Scientist: The target is a universal stress protein from Burkholderiales, or possibly one domain of it.

Its sequence is: MYQRILVPVDGSPTSNRGLDEAVRLARLTKGRLRLLHVIDELSLAGSMGAYAAYSDWMNVLRSNGAELLQQARSKVDAAGVAVDTVLHDNFTGPVHELAIDEARKWPADLIVIGTHGRRGLSRMVLGSSAEKILREAPVPVLLVRQPEAEAQA

The starting design is an 87-residue minibinder: MSYSEYRYWVLVDPKTGVIYIGVMSPGAIQRLVSENGELPIVKGPFASEEEAEEYAEEKVEEFAELDPEERAEAIEELLEEFEEALE

The predicted pose of the binder on its target:
């Protein structure tokens, strides 16, 4: 029961809190995690300005995403929980569809997402896509709230 | 999947005080509560996502203002209320 837990991660403190709680849950259920990161090329492109070559830019984004996932994976490995990772980009589809497809294909039996409280900026890992995941997910979803004091540190 | 079965819940981990919003059916909540050995405290179902989020935010801020001993007492009171509701 709740043996295959999908955890979206983005390296933020909010994402890390969700990951910590997913690890605790997986230890209780003796389950495993799959960490999902979706590269947001549109947001990064707007931030970086002019670029020399598309392939070089994509290599940077992919390398950053892989490093983020490896750091998160190392944390889960250190806790003794079975883990693997999936890296996607949003060129192949909307972010929420990529997450739902991953939950269906693996399959997941739970999705755990870190969030801020409403007063601490109601933002979820995966941004606006989290709302669509909540409404369309084929499995239960847990949203992990982060205390305001932790978000300020 | 039938979204008519999914409800909004607020869960509190009785050992850590971590607060969750759960989007799951009543059956899935019962399985989470009864099969994991470390029972989460469950409030709900809530009529809407907004109501669950308001309750969760209120508890997150309440717990953040308490020292560890006061927080443990507040969690214990919530657990007792939850267990009585199960009877």
């Amino acid at each position: 029961m709740y043996q295959r837990i999908l955890v979206p991660v983005d390296g933020s403190p909010t994402s890390n809190r969700g990951l910590d709680e997913a690890v605790r849950l997986a230890r209780l259920t003796k389950g495993r995690l799959r960490l999902l990161h979706v590269i947001d090329e549109l947001s990064l492109a707007g931030s970086m300005g002019a670029y020399a070559a598309y392939s070089d830019w994509m290599n940077v984004l992919r390398s950053n995403g892989a490093e983020l996932l490896q750091q998160a994976r190392s944390k889960v490995d250190a806790a003794g929980v079975a883990v693997d990772t999936v890296l996607h980009d949003n060129f192949t589809g909307p972010v929420h569809e990529l997450a739902i497809d991953e939950a269906r294909k693996w399959p997941a039996d739970l999705i755990v997402i870190g969030t801020h409280g409403r007063r601490g900026l109601s933002r979820m890992v995966l941004g606006s896509s989290a709302e669509k995941i909540l409404r369309e997910a084929p499995v239960p979803v847990l949203l992990v709230r982060q205390p305001e004091a932790e978000a300020q540190a | 999947m039938s979204y008519s079965e999914y409800r909004y819940w607020v869960l509190v981990d009785p050992k850590t005080g971590v607060i969750y919003i759960g989007v799951m059916s009543p059956g899935a909540i019962q399985r989470l509560v009864s099969e994991n050995g470390e029972l989460p405290i469950v409030k709900g179902p809530f009529a809407s996502e907004e109501e669950a989020e308001e309750y969760a935010e209120e508890k997150v801020e309440e717990f953040a203002e308490l020292d560890p001993e006061e927080r443990a007492e507040a969690i214990e009171e919530l657990l007792e209320e939850f267990e009585e509701a199960l009877e």

Where does it sit?

Colleague: Its second strand pairs with the target strand running from V141 to R145, with its helices and loops on either side. All structures here are models, and computation rather than measurement decides whether a change strengthens, weakens or maintains binding.

Scientist: The start is our reference, the best design so far. What about E to V at position 49? That glutamate, in the binder's second helix, lies near the like charge of target E131.

Colleague: It is predicted to be deleterious. The variant has no reliable docked arrangement, so removing the charge is apparently not enough.

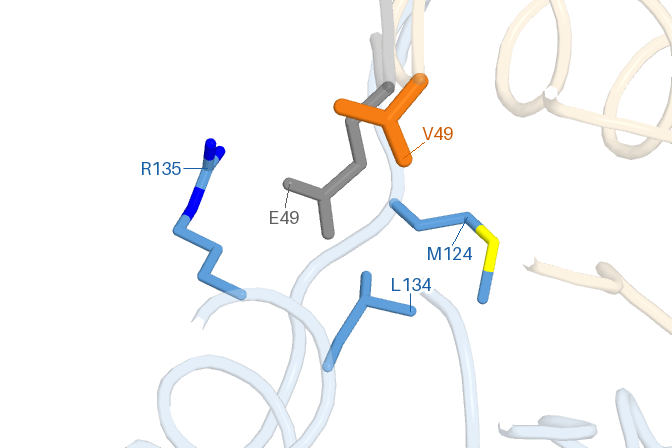
E to V at binder position 49 near target M124, L134 and R135, with the old side chain gray, the new one orange and target residues blue. The close-ups each come from a single predicted structure, whose polar contacts are dashed; the text goes by what most predictions agree on, which may be fewer bonds.

Scientist: And V to I at position 18? This valine, in the binder's second strand, rests against target E21.

Colleague: That is inferior by the score. The placement becomes uncertain, leaving no contacts to explain why one added carbon matters.

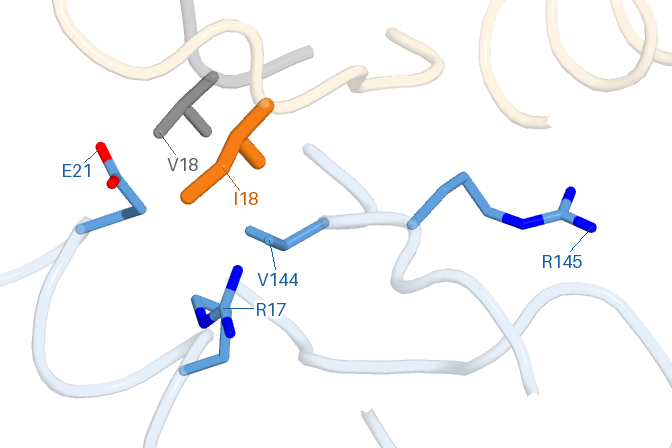
V to I at position 18, with target R17, E21, V144 and R145.

Scientist: What about E to L at position 49, again replacing the glutamate near target E131?

Colleague: It is predicted to be strongly beneficial and becomes the reference. The leucine grazes target L126, L134 and L143. Binder I21 gains target M124, and binder L32 and N36 gain target L25, though binder Y3 loses some contacts. Valine also removes the charge, so leucine's longer reach toward this hydrophobic patch, or its greater comfort in a helix, probably matters.

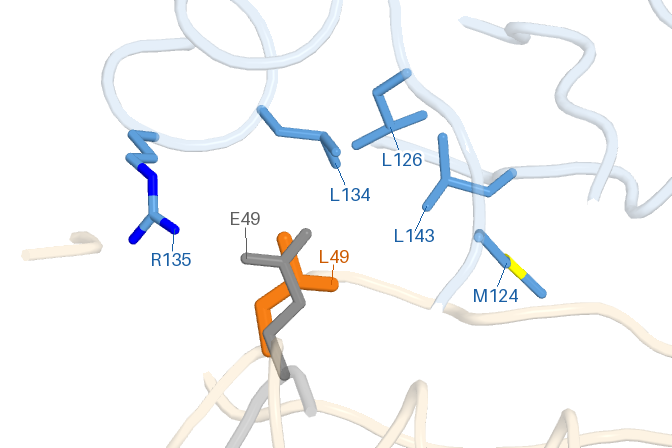
E to L at position 49, with target M124, L126, L134, R135 and L143.

Scientist: One helical turn along, how does E to L at position 53 fare? That glutamate leans on target M124.

Colleague: It is far inferior by the score, although the leucine touches target M124 and L126. Binder E50 ends up near the like charge of target E131, and binder N36 leaves target L25. The extra hydrophobic contact may come at the price of a poorer overall fit.

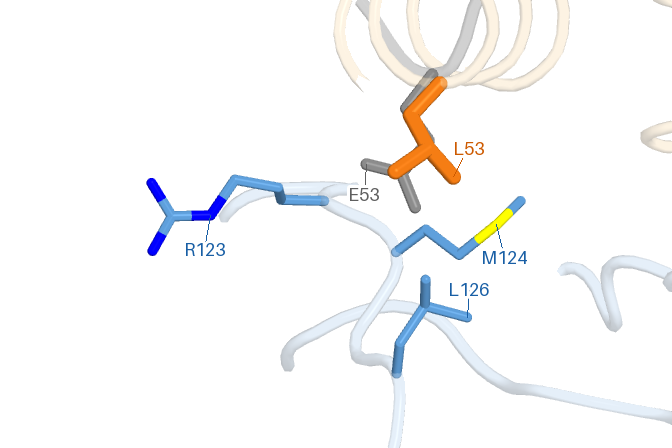
E to L at position 53, with target R123, M124 and L126.

Scientist: Consider I to E at position 19, in the binder's pairing strand. The isoleucine's backbone hydrogen-bonds with that of target R145.

Colleague: This is predicted to be strongly deleterious. The backbone bond survives and the glutamate forms a salt bridge with R145, but binder V60 loses that arginine and binder D13 approaches the like charge of target E21. Isoleucine favors strands, and an ion pair may not repay its loss.

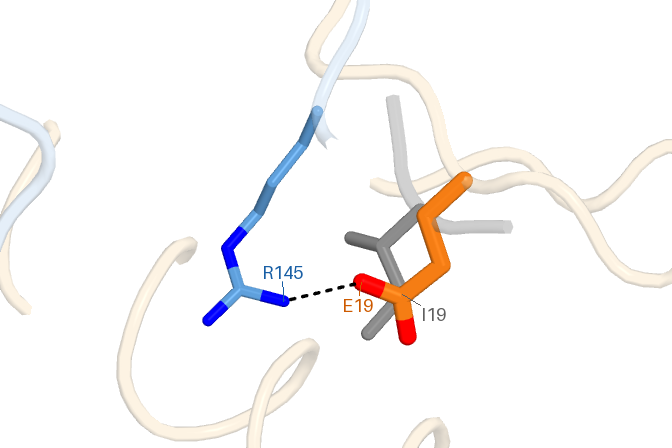
I to E at position 19, with target R145.

Scientist: What of A to P at position 28, in the binder's first helix? The alanine's backbone hydrogen-bonds to target Y2.

Colleague: The variant is much inferior by the score and cannot be placed with confidence. Proline lacks an amide hydrogen and constrains the backbone, so it may disturb that bond or the helix.

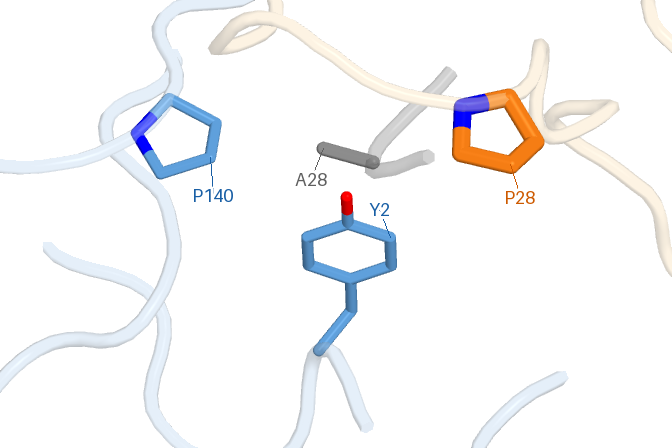
A to P at position 28, overlaid on the reference's pose, with target Y2 and P140.

Scientist: And I to F at position 21? This binder residue touches target M124 and L143 and pairs backbones with L143.

Colleague: It is predicted to be highly deleterious, with no dependable model of the complex. A rigid ring may be too bulky in the middle of the strand pairing.

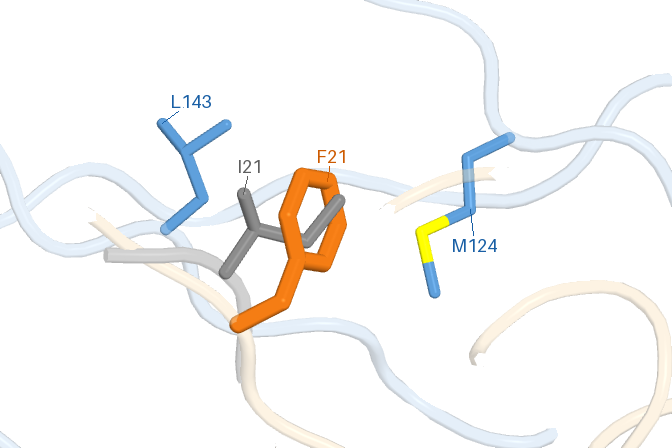
I to F at position 21, with target M124 and L143.

Scientist: How about N to A at position 36? The asparagine, in the binder's first helix, sits against target L25 and T29.

Colleague: That is superior by the score, so the new reference carries L49 and A36. The alanine only brushes target L25, L28 and T29. Binder I19 and E57 gain contact with target R145 and R118 respectively, while some contacts elsewhere lapse. A small, helix-friendly residue plausibly suits this largely nonpolar surface better than an amide.

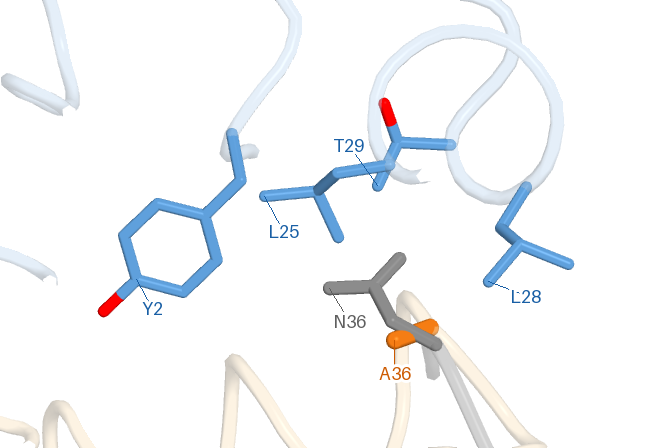
N to A at position 36, with target Y2, L25, L28 and T29.

Scientist: What happens with E to F at position 53? In this reference, the glutamate just skims target R119, G120, L121 and M124.

Colleague: The change is predicted to be strongly deleterious. The ring reaches target M124, L126 and L143, and binder Y6 gains contacts around target V139, but binder I19 and E57 lose their packing against the arginines. Accommodating the ring may shift the binder unfavorably.

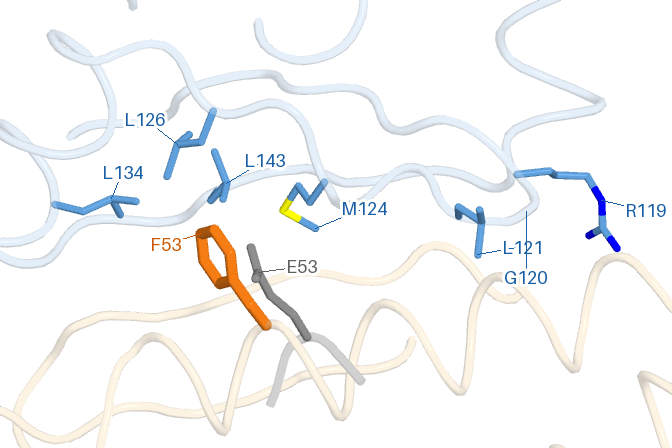
E to F at position 53, with target R119, G120, L121, M124, L126, L134 and L143.

Scientist: Take V to N at position 23. The binder's valine pairs backbones with target V141 and nestles against V141 and L143.

Colleague: It is inferior by the score. The asparagine keeps the pairing, touches target L134 and hydrogen-bonds to its backbone, but gives up the valine's packing. A polar amide probably suits these hydrophobic neighbors less well.

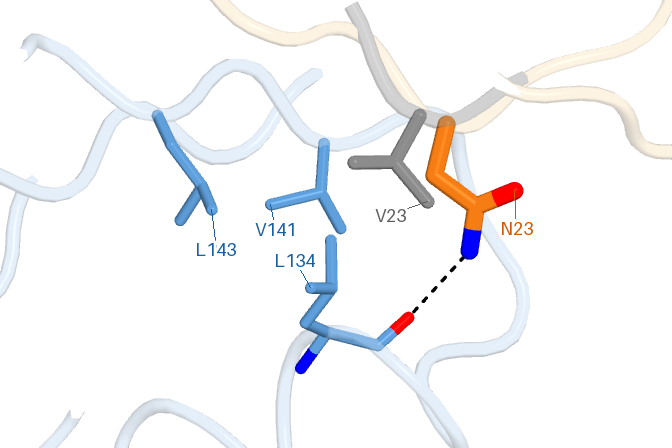
V to N at position 23, with target L134, V141 and L143.

Scientist: Suppose we combine A to E at position 28, R to M at position 31 and E to D at position 50. Binder A28 bonds through its backbone to target Y2, R31 touches target M1, and E50 has no lasting partner.

Colleague: Together they are predicted to be strongly deleterious. Yet E28 keeps the bond and adds target P140, M31 still touches target M1, and D50 forms a salt bridge with target R123. The contacts don't explain the drop, and no single change can be blamed.

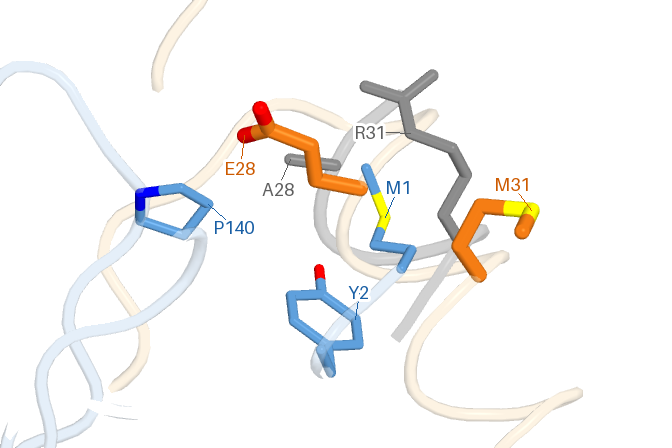
A to E at position 28 and R to M at position 31, with target M1, Y2 and P140.

Scientist: What does V to I at position 18 do in the present reference, where the valine still meets target E21?

Colleague: Here it is predicted to be neutral, and the reference keeps its valine. The isoleucine touches target E21 and P147, while binder V60 loses P147 and binder I19 loses its packing on target R145. Gains and losses may cancel. The same change hurts the starting design, so its effect seems to depend on the background.

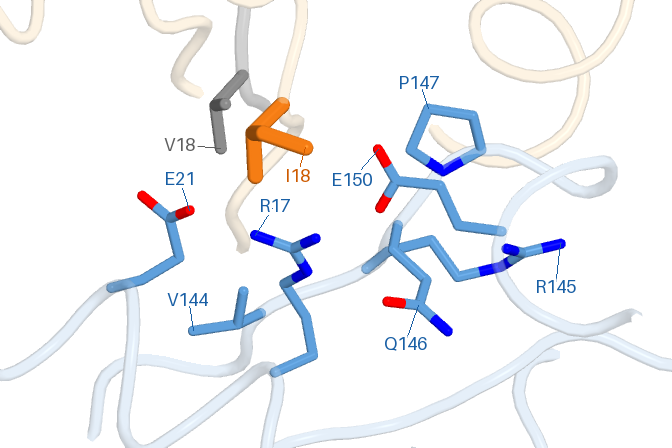
V to I at position 18, with target R17, E21, V144, R145, Q146, P147 and E150.

Scientist: How about Y to W at position 6, E to L at position 54 and V to P at position 60? Binder Y6, in a loop, hydrogen-bonds to the backbone of target A137. In the second helix, E54 has no regular partner and V60 touches target P147.

Colleague: That variant is far inferior by the score. W6 trades the hydrogen bond for packing against target V139 and P140, while neither L54 nor P60 holds a contact. Proline may distort the helix, but the three effects can't be separated.

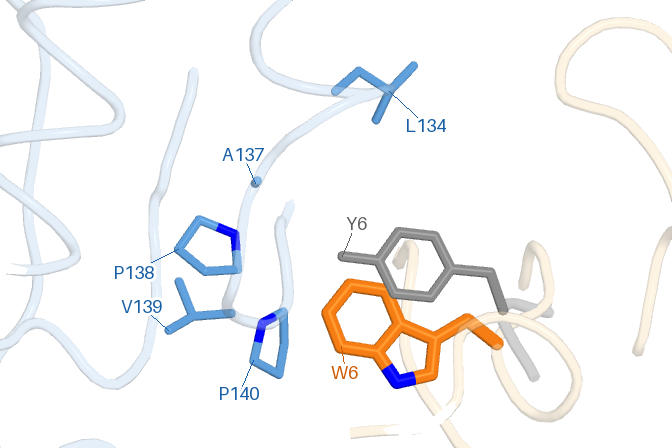
Y to W at position 6, with target L134, A137, P138, V139 and P140.

Scientist: And E to W at position 53, where the glutamate lightly touches the target loop from R119 to M124?

Colleague: It is predicted to be deleterious. The tryptophan spreads across target T115, M124, L126 and R145 and hydrogen-bonds to the backbone of R123. As with phenylalanine, binder I19 and E57 lose their arginine packing, so the ring may displace useful contacts.

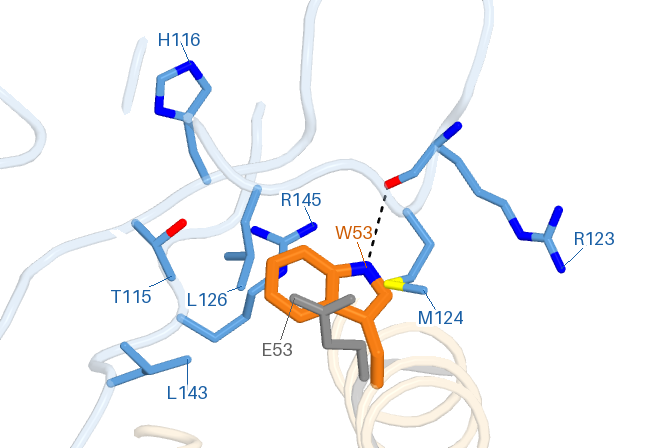
E to W at position 53, with target T115, H116, R123, M124, L126, L143 and R145.

Scientist: Consider Y to R at position 6, D to N at position 13 and Y to F at position 20. Binder Y6 bonds to the backbone of target A137, and D13, in the first strand, grazes target R24. Binder Y20 hydrogen-bonds to target E21 and lies against E21, L142 and V144.

Colleague: The combination is superior by the score, and all three join the reference. R6 bonds to the backbones of target L134 and A137, N13 lightly touches target E21 and R24, and F20 keeps the packing without the hydroxyl bond. Arginine suits backbone carbonyls, and asparagine removes a negative charge near E21. Either might help, but no change can be credited alone.

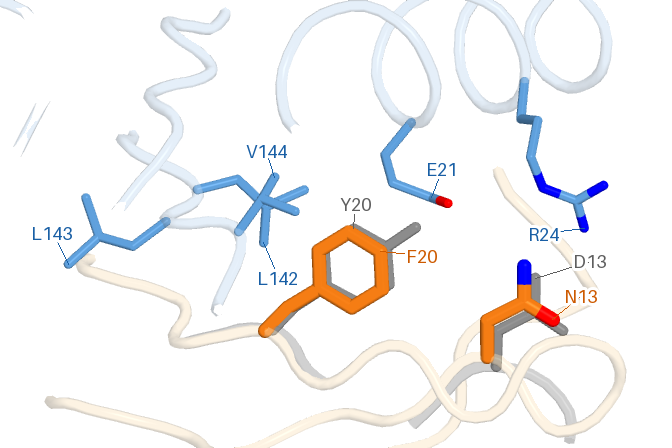
Y to F at position 20 and D to N at position 13, with target E21, R24, L142, L143 and V144.

Scientist: What about E to I at position 53? The glutamate now hydrogen-bonds to target S122.

Colleague: This is predicted to be deleterious. The isoleucine touches target M124 but cannot make that bond. Binder V23 loses its packing on target V141 and L143, and binder E57 leaves target R118. All four hydrophobic replacements fare worse, suggesting that a flexible polar residue better suits this loop.

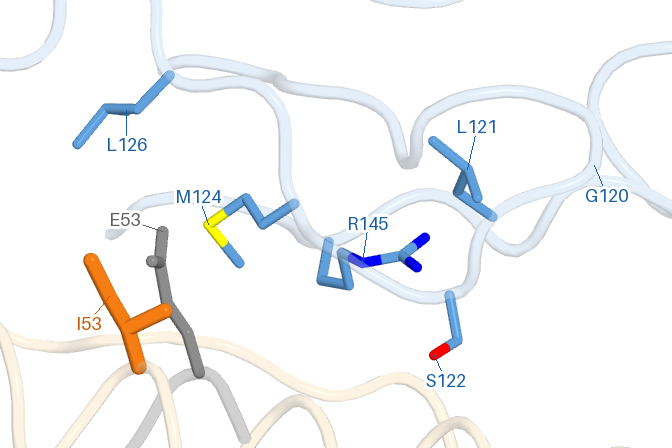
E to I at position 53, with target G120, L121, S122, M124, L126 and R145.

Scientist: And L to V at position 32? This leucine, in the binder's first helix, contacts target Y2 and L25.

Colleague: It is greatly inferior by the score. Valine keeps Y2 but loses L25, and binder V23 and E57 lose the same packing as in the previous variant. The shorter side chain probably cannot span both target residues, and it is less suited to a helix.

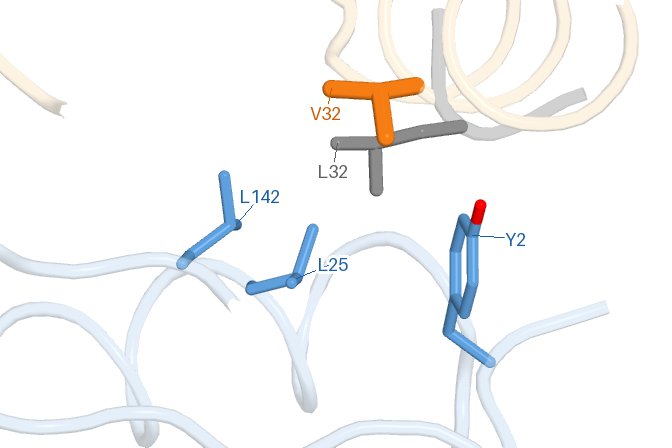
L to V at position 32, with target Y2, L25 and L142.

Scientist: Which design comes out on top?

Colleague: The one carrying R6, N13, F20, A36 and L49. It is far superior to the start by the score, and its interface is modelled with confidence.

Its sequence is: MSYSERRYWVLVNPKTGVIFIGVMSPGAIQRLVSEAGELPIVKGPFASLEEAEEYAEEKVEEFAELDPEERAEAIEELLEEFEEALE

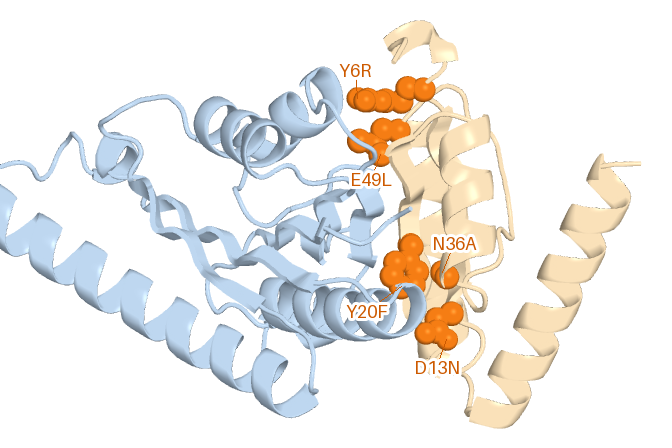
The whole final complex, with the target pale blue, the binder pale orange and side chains that differ from the start as orange spheres.

Scientist: So what does this target want from a binder?

Colleague: The predictions favor a hydrophobic strand, with binder I19, I21 and V23 pairing backbones with target R145, L143 and V141, and binder F20 covering target L142 and V144. In the first helix, they favor alanine at 28, a leucine at 32 spanning target Y2 and L25, and a small residue at 36. In the second, they favor leucine at 49 beside the hydrophobic patch and glutamate at 53 by the target loop. Arginine at 6, reaching the target's backbone, is supported only together with N13 and F20.

They disfavor the polar replacements at binder positions 19 and 23, a ring at 21, proline at 28, valine at 32 or 49, and hydrophobic bulk at 53. A new salt bridge or broader contact does not by itself mean better predicted binding.